The target is an EthD domain-containing protein from Sphingobium.

Target sequence: MKKMIVFLKKKKGMSFEDFRDHYENVHVPLCGERIGHLIQDFRRYYPQNLNNLYHGRPDADASYDDGTSYDAIAVYTIKSEEALAELVRIGQDVEFQRLITQDEERFCDRAATREGVADEFTGLGING

Starting binder sequence: MKEVYKKLDENEEAGLVLKMLSKLIVIYGAFQDPSILKLALEQIKKILKSFPKEDVKIAKEVAKEIVKDKLKEDVDKEYKEFLKEVLKILEEK

Backbone model:
């Protein structure tokens, strides 16, 4: 089943702790009041120390976007296709979108924050 | 297109209209679920009729560019047909 995913970048000048506290205590509850009944699972991860697979080796160079630029990763599981359809309809409530967008501007860099859809795969492969 | 983006930045309401349109096109469209794609088309038409024409006009110009860029990608047949229908809707008066 597909999941919604978000890679968040904190607002410039905001401390990581203030970013995390705002997301957990303000933004998440704000969204939850309107759409929480449609969500089966909503996981948030706050990377503490992202490194490339060379782990600081001096000759490692990356010419791509450094993964350490994201301050949070969020993954949503939507309860059903019917819940997804309702989420689509709620998403067209302009006053809700204004509220969410205004709050996003308070704690995240909206231009650097990315959202999308991902296929989920689980398990460890072949059962030993 | 710089002048359109400048007008978009200066008009919060047009920005919200675009956000709603682009999320239907890019996020919910990417689910590639036939029933969700159909619902997304219905919601796009509703947005275009429900908001002030000046806000819609600005948002439509950017939304057209989003769709045209997506159509350049190698996308699945069902999503491609959705994008073509969206572009047709956005190009109507």
């Amino acid at each position: 089943m597909k999941k919604m995913i978000v890679f968040l970048k904190k607002k410039k000048g905001m401390s990581f702790e203030d970013f995390r506290d705002h997301y957990e205590n303000v933004h998440v509850p704000l969204c939850g009041e309107r759409i929480g009944h449609l969500i089966q699972d909503f996981r948030r991860y706050y990377p503490q120390n992202l490194n490339n697979l060379y782990h600081g080796r001096p000759d490692a160079d990356a010419s791509y976007d450094d993964g350490t630029s994201y301050d949070a990763i969020a993954v949503y599981t939507i309860k059903s296709e019917e819940a997804l359809a309702e989420l689509v309809r709620i998403g067209q409530d302009v006053e809700f979108q204004r509220l969410i967008t205004q709050d996003e501007e308070r704690f995240c860099d909206r231009a650097a924050t990315r959202e999308g859809v991902a296929d989920e795969f689980t398990g460890l492969g072949i059962n030993g | 297109m710089k002048e359109v983006y400048k007008k978009l930045d200066e008009n919060e309401e047009a920005g919200l209209v675009l956000k709603m349109l682009s999320k239907l096109i890019v996020i919910y469209g990417a689910f590639q679920d036939p029933s969700i794609l159909k619902l997304a088309l219905e919601q796009i038409k509703k947005i275009l009729k429900s908001f002030p024409k000046e806000d819609v006009k600005i948002a439509k110009e950017v939304a057209k560019e989003i769709v045209k860029d997506k159509l350049k990608e190698d996308v699945d047949k069902e999503y491609k047909e959705f994008l073509k229908e969206v572009l047709k809707i956005l190009e109507e008066k």

Everything said here about structures and binding comes from computed predictions rather than measurements.

Trial 1 makes E12N/E13R, and it comes out behind the starting design in the prediction. Both glutamates, on the binder's second helix, form salt bridges with the target's R98, and E12 also hydrogen-bonds to the target's Q102. Neither replacement holds a steady contact. Removing both negative charges and placing a positive one near an arginine is a likely cost, and the starting design remains the running best.

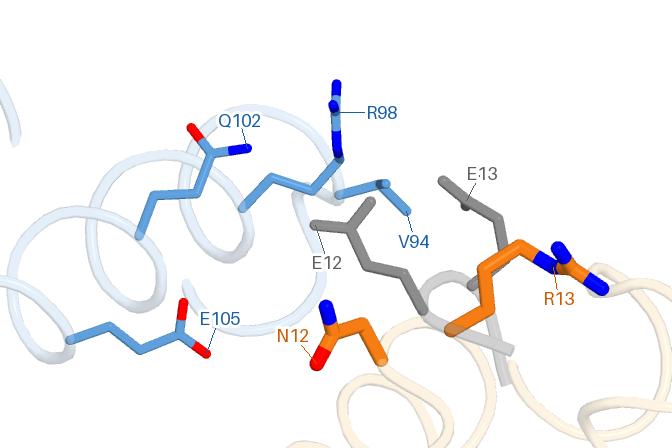
E12N/E13R near the target's R98 and Q102, with old side chains in gray, new ones in orange and target residues in blue. Each close-up shows one of several predicted models, with close polar atoms joined by dashes; the discussion ignores those that don't recur across predictions.

Trial 2, K19Y/I27V/K77E/E92K, also falls behind in the prediction. The binder's K19 hydrogen-bonds to the target's Q97 and T101 and pairs with its E104, whereas the uncharged tyrosine only grazes them. V27 still rests against the target's E115, and binder positions 77 and 92 make no lasting contact before or after. The loss of the lysine's polar bonds is the most plausible cause.

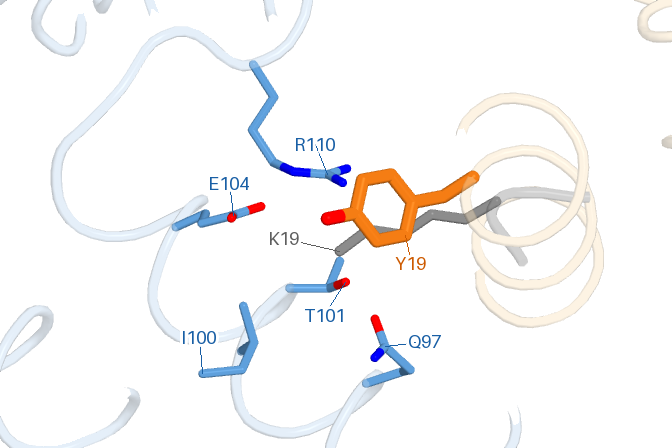
K19Y beside the target's Q97, T101, E104 and R110.

With E13L/A30G, trial 3 comes out ahead in the prediction and becomes the running best. L13 gives up a salt bridge and only brushes the target's V94 and R98, but the binder's E12 now packs against R98 as well as pairing with it. One acid here seems to be enough. G30, like the alanine before it, hardly reaches the target's K2 and V117, while nearby I27 gains contact with the target's M4. The helix may sit more snugly, though neither mutation can be credited alone.

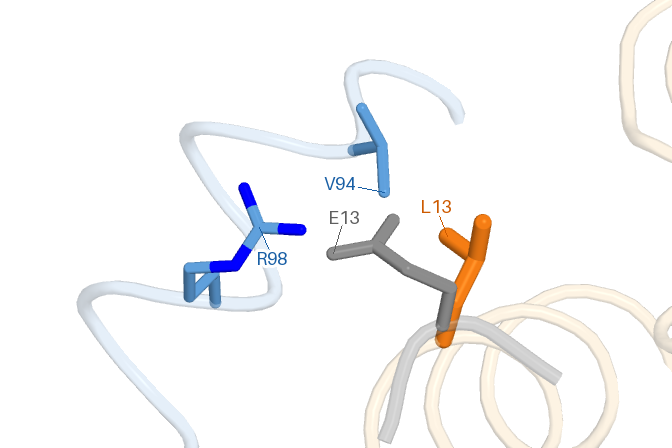
E13L next to the target's V94 and R98.

Trial 4 tries M20I/D33F and finishes level in the prediction, so it is not kept. I20 covers the same target residues as the methionine: Q92, V94 and Q97. In the loop after the second helix, F33 removes a negative charge near the target's E81 and reaches its L84. The binder's Q43 and I47, however, lose touch with the target's Q92, so gains and losses may cancel.

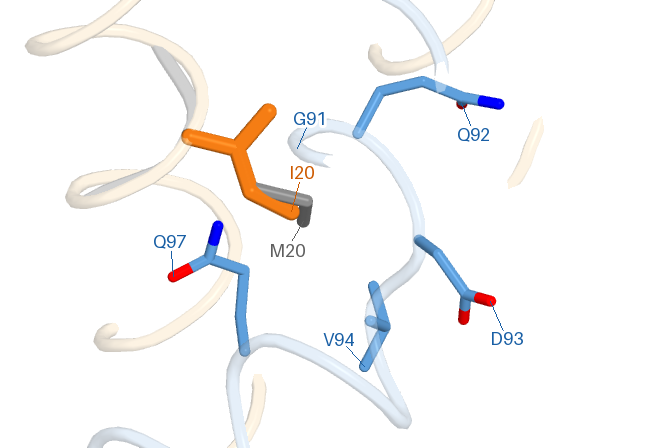
M20I against the target's Q92, V94 and Q97.

F31M/I47E puts trial 5 far behind in the prediction. The ring of F31 normally lies against the target's K2, M4, L84 and V117, and I47, on the binder's third helix, leans on the target's Q92. The variant cannot be placed on the target with confidence, so its contacts are unknown. Either losing a broad, rigid ring or bringing a charge into a packed site could be responsible.

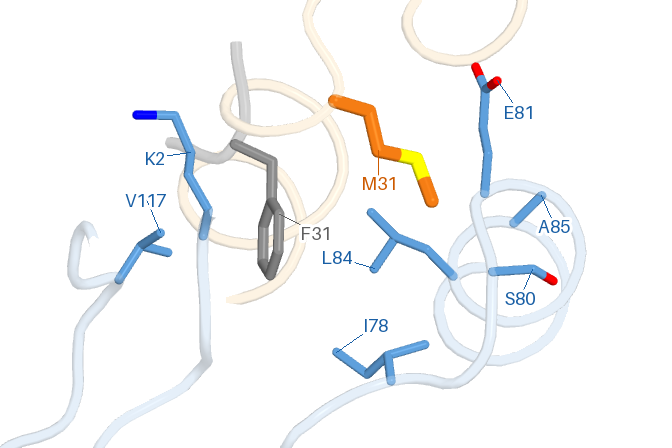
F31M, laid onto the earlier design's pose, near the target's K2, L84 and V117.

Trial 6, L16N/D33N/S35N/F51W, comes out far behind in the prediction. The binder's L16 spreads across the target's V94, Q97, R98 and T101, and the shorter, polar asparagine gives up nearly all of that packing. The other changes look mild: N33 and N35 hydrogen-bond to the target's E81, and W51 stays on its V94. That makes position 16 the main suspect.

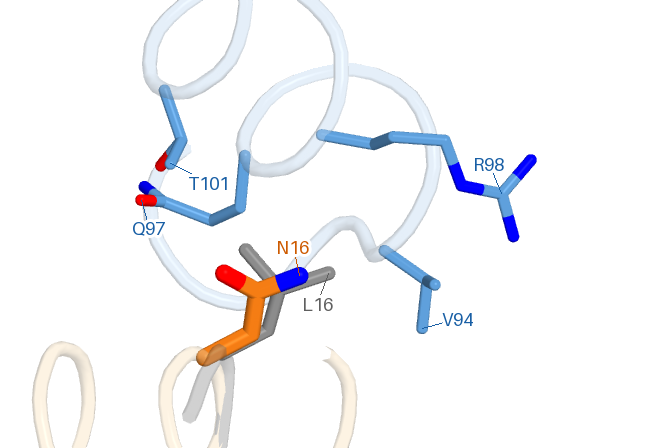
L16N facing the target's V94, Q97, R98 and T101.

In trial 7, G30L/I36L drops the design far behind in the prediction. L30 reaches the target's V117, but the binder's I27 comes away from the target's M4 and G116, and Y28 from its L87. L36 keeps the target's L84 and loses A85. Added bulk at position 30 may prop the helix away from the surface, and leucine's different branching may fit position 36 less well.

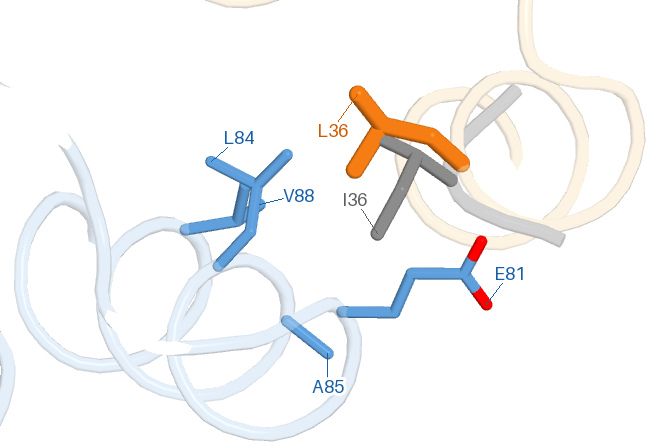
I36L near the target's L84 and A85.

Trial 8 makes L24N/G30Y and likewise lands far behind in the prediction. N24 loses the leucine's packing on the target's Q92 and only skims its V88. Y30 meets the target's V117, and again I27 and Y28 part from the target's M4 and L87. Seeing this with two bulky residues suggests that position 30 needs to stay small, although each came with another mutation.

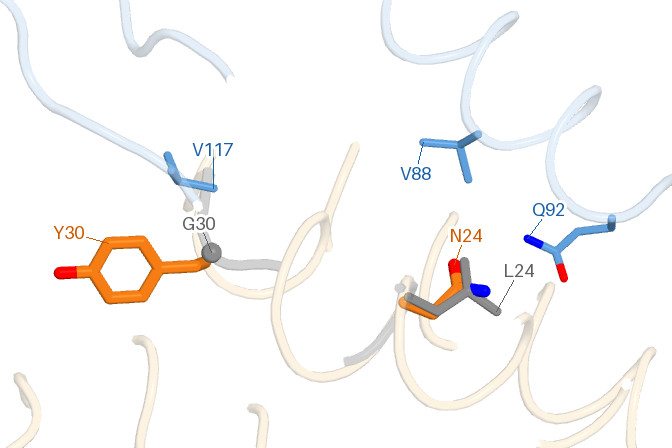
G30Y and L24N with the target's V88, Q92 and V117.

The prediction places trial 9, I27F/Y28R/I36V/F51G, far behind. In the running best, I27 lies on the target's M4, E115 and G116, Y28 on its L84, L87 and V88, I36 on its L84 and A85, and F51 on its V94. No reliable binding arrangement emerges for the variant. An arginine facing a hydrophobic patch is probably costly, but too much changes at once to single it out.

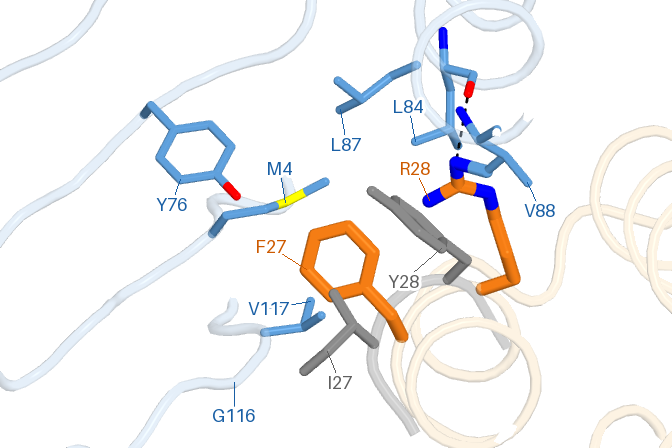
I27F and Y28R by the target's M4, L84, L87 and V88.

Trial 10, K19R/I47T, moves ahead in the prediction and is the new running best. R19 keeps the lysine's hydrogen bonds to the target's Q97 and T101 and its salt bridge with E104, despite the like charge of the target's R110 nearby. T47 swaps packing for a hydrogen bond to the target's Q92, and the backbone of the binder's M20 now bonds to Q92 too. Better pairing of this glutamine's polar amide may explain the gain.

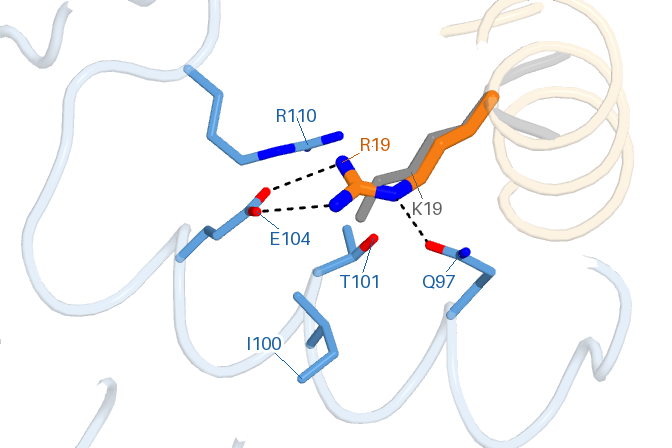
K19R among the target's Q97, T101, E104 and R110.

Trial 11 introduces L13M/M20K/L39N/F51I and comes out far behind in the prediction. M20 normally nestles against the target's Q92, V94 and Q97, and L39 against its A85 and V88. The variant has no dependable placement on the target. Turning these two hydrophobic residues charged or polar seems a likelier cause than the milder swaps at positions 13 and 51, both near the target's V94.

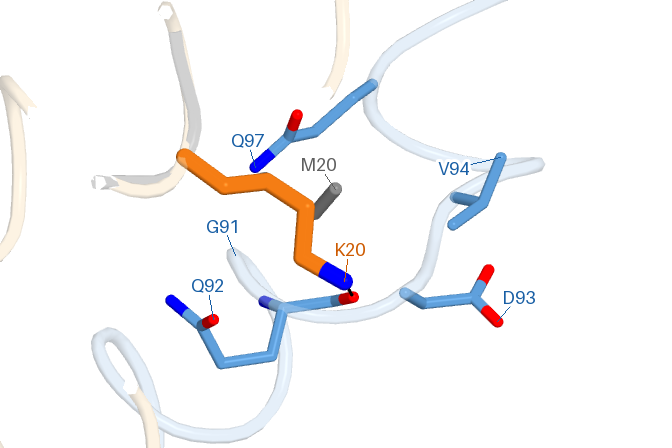
M20K near the target's Q92, V94 and Q97.

L18A/D33L/S35E/E78K brings trial 12 out ahead in the prediction, and it takes over as the running best. L33 packs against the target's E81 without the aspartate's repelling charge, and the binder's F31 and I36 gain contact with the target's M1 and E81, respectively. E35 loses the serine's hydrogen bond to E81 and scarcely touches it, while binder positions 18 and 78 stay off the interface. Relieving the repulsion may help, but D33F did so in trial 4 without a net gain, so the cause is uncertain.

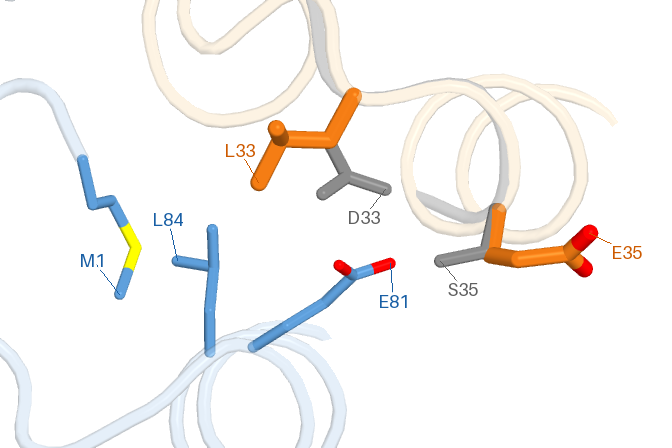
D33L and S35E around the target's M1, E81 and L84.

Trial 13, F31Y/I36S, ends up far behind in the prediction. Y31 keeps most of the phenylalanine's contacts, losing only the target's M1, but brings a hydroxyl into a largely hydrophobic site. S36 is too small to replace the isoleucine's packing on the target's E81, L84 and A85. Both changes could hurt.

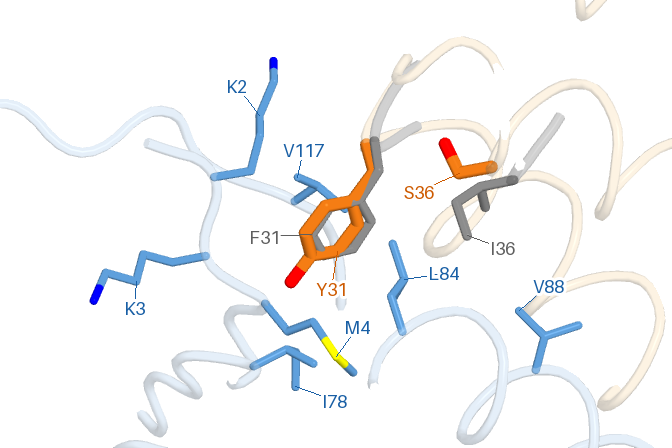
F31Y and I36S near the target's K2, M4, L84 and V117.

For trial 14, L13K/I27T comes out behind in the prediction. K13 holds no contact, and the binder's E12 loses its salt bridge with the target's R98. As in trial 1, a positive charge at position 13 appears unwelcome. T27 gains a hydrogen bond to the target's E115 but no longer covers its G116 and V117, probably a poor exchange.

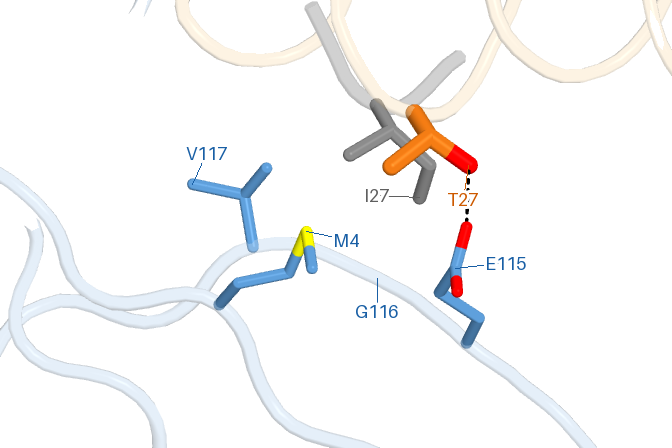
I27T against the target's M4, E115, G116 and V117.

Trial 15, I27L/E35N, draws level in the prediction and is not carried forward. L27 keeps the target's M4, E115 and G116 while losing V117, so a similarly sized hydrophobic residue seems acceptable. N35 restores a hydrogen bond to the target's E81 with no evident net benefit.

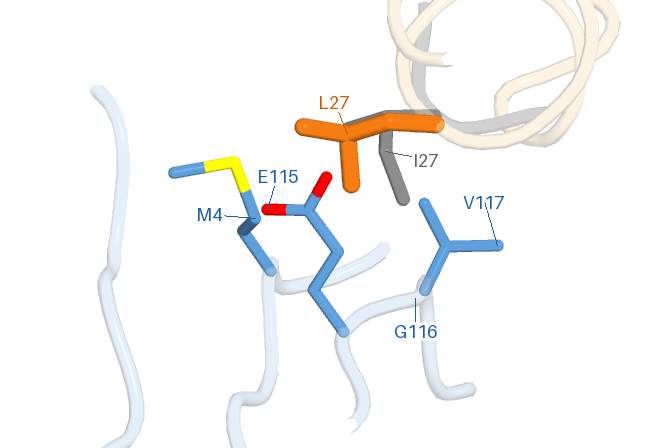
I27L beside the target's M4, E115, G116 and V117.

F31W/F51Y leaves trial 16 about even in the prediction, and the running best stands. W31 loses the target's M1 but adds its K3 and I78, and Y51 sits on the target's V94 as the phenylalanine does. Both sites appear to have room for a larger aromatic group, though the extra contact brings no overall advantage.

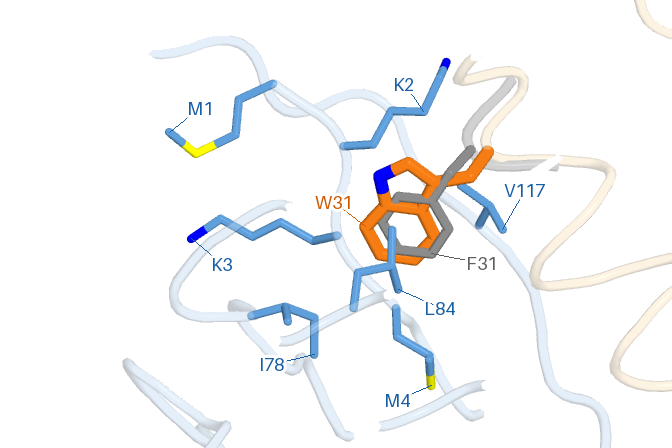
F31W among the target's K2, K3, M4, I78, L84 and V117.

Trial 17 combines L16A/F31Y and falls far behind in the prediction. A16 loses the target's Q97 and R98 and hardly reaches V94, echoing L16N. Y31 again loses only the target's M1. Both trials containing F31Y also strip packing elsewhere, so the tyrosine's own effect is unresolved.

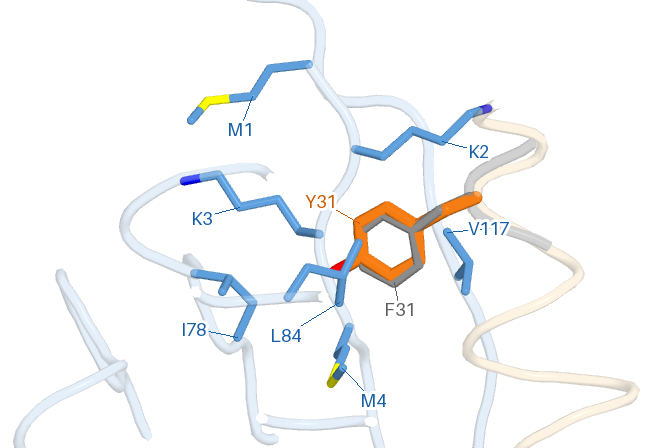
F31Y near the target's M1, K2, M4, L84 and V117.

In trial 18, I27M/L39F comes out behind in the prediction. M27 keeps the same target contacts as L27 in trial 15, and F39 adds the target's R89 to A85 and V88. These contacts do not explain the setback.

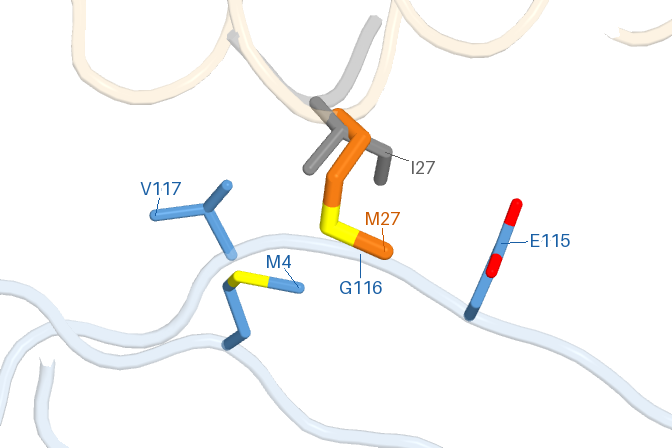
I27M by the target's M4, E115, G116 and V117.

The best design overall is that of trial 12, which carries E13L/L18A/K19R/A30G/D33L/S35E/I47T/E78K. It comes out far ahead of the starting design in the prediction, with a confidently modelled interface.

Final binder sequence: MKEVYKKLDENELAGLVARMLSKLIVIYGGFQLPEILKLALEQIKKTLKSFPKEDVKIAKEVAKEIVKDKLKEDVDKKYKEFLKEVLKILEEK

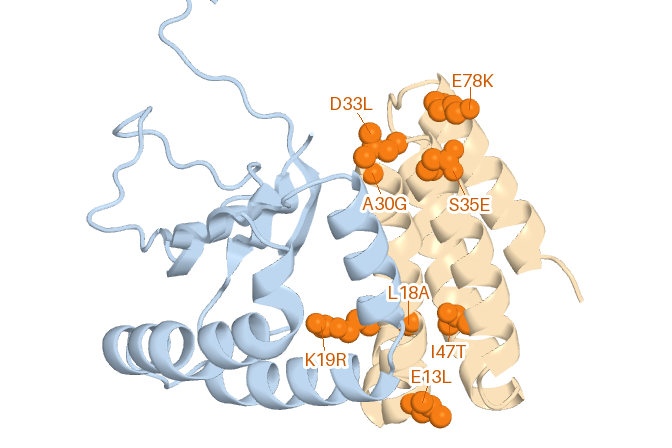
The whole final complex, with the target in pale blue, the binder in pale orange and side chains that differ from the start as orange spheres.

The predictions favor a binder that covers two areas of this target with hydrophobic side chains. Around the target's M4, L84, A85, V88 and V117, they favor isoleucine or leucine at binder position 27, aromatic rings at 28 and 31, isoleucine at 36 and leucine at 39, with a very small residue at 30. Around the target's Q92, V94 and Q97, they favor leucine at binder positions 16 and 24, methionine or isoleucine at 20 and an aromatic ring at 51.

The favored polar contacts pair binder E12 with target R98, binder R19 with target Q97 and E104, binder K23 with target E115, and binder T47 with target Q92. An uncharged residue suits binder position 33, next to the target's E81. Because mutations always came in groups, these preferences are inferences. The predictions argue against bulk at position 30, positive charge at 13, loss of the charge at 19, and small, polar or charged replacements in either hydrophobic area.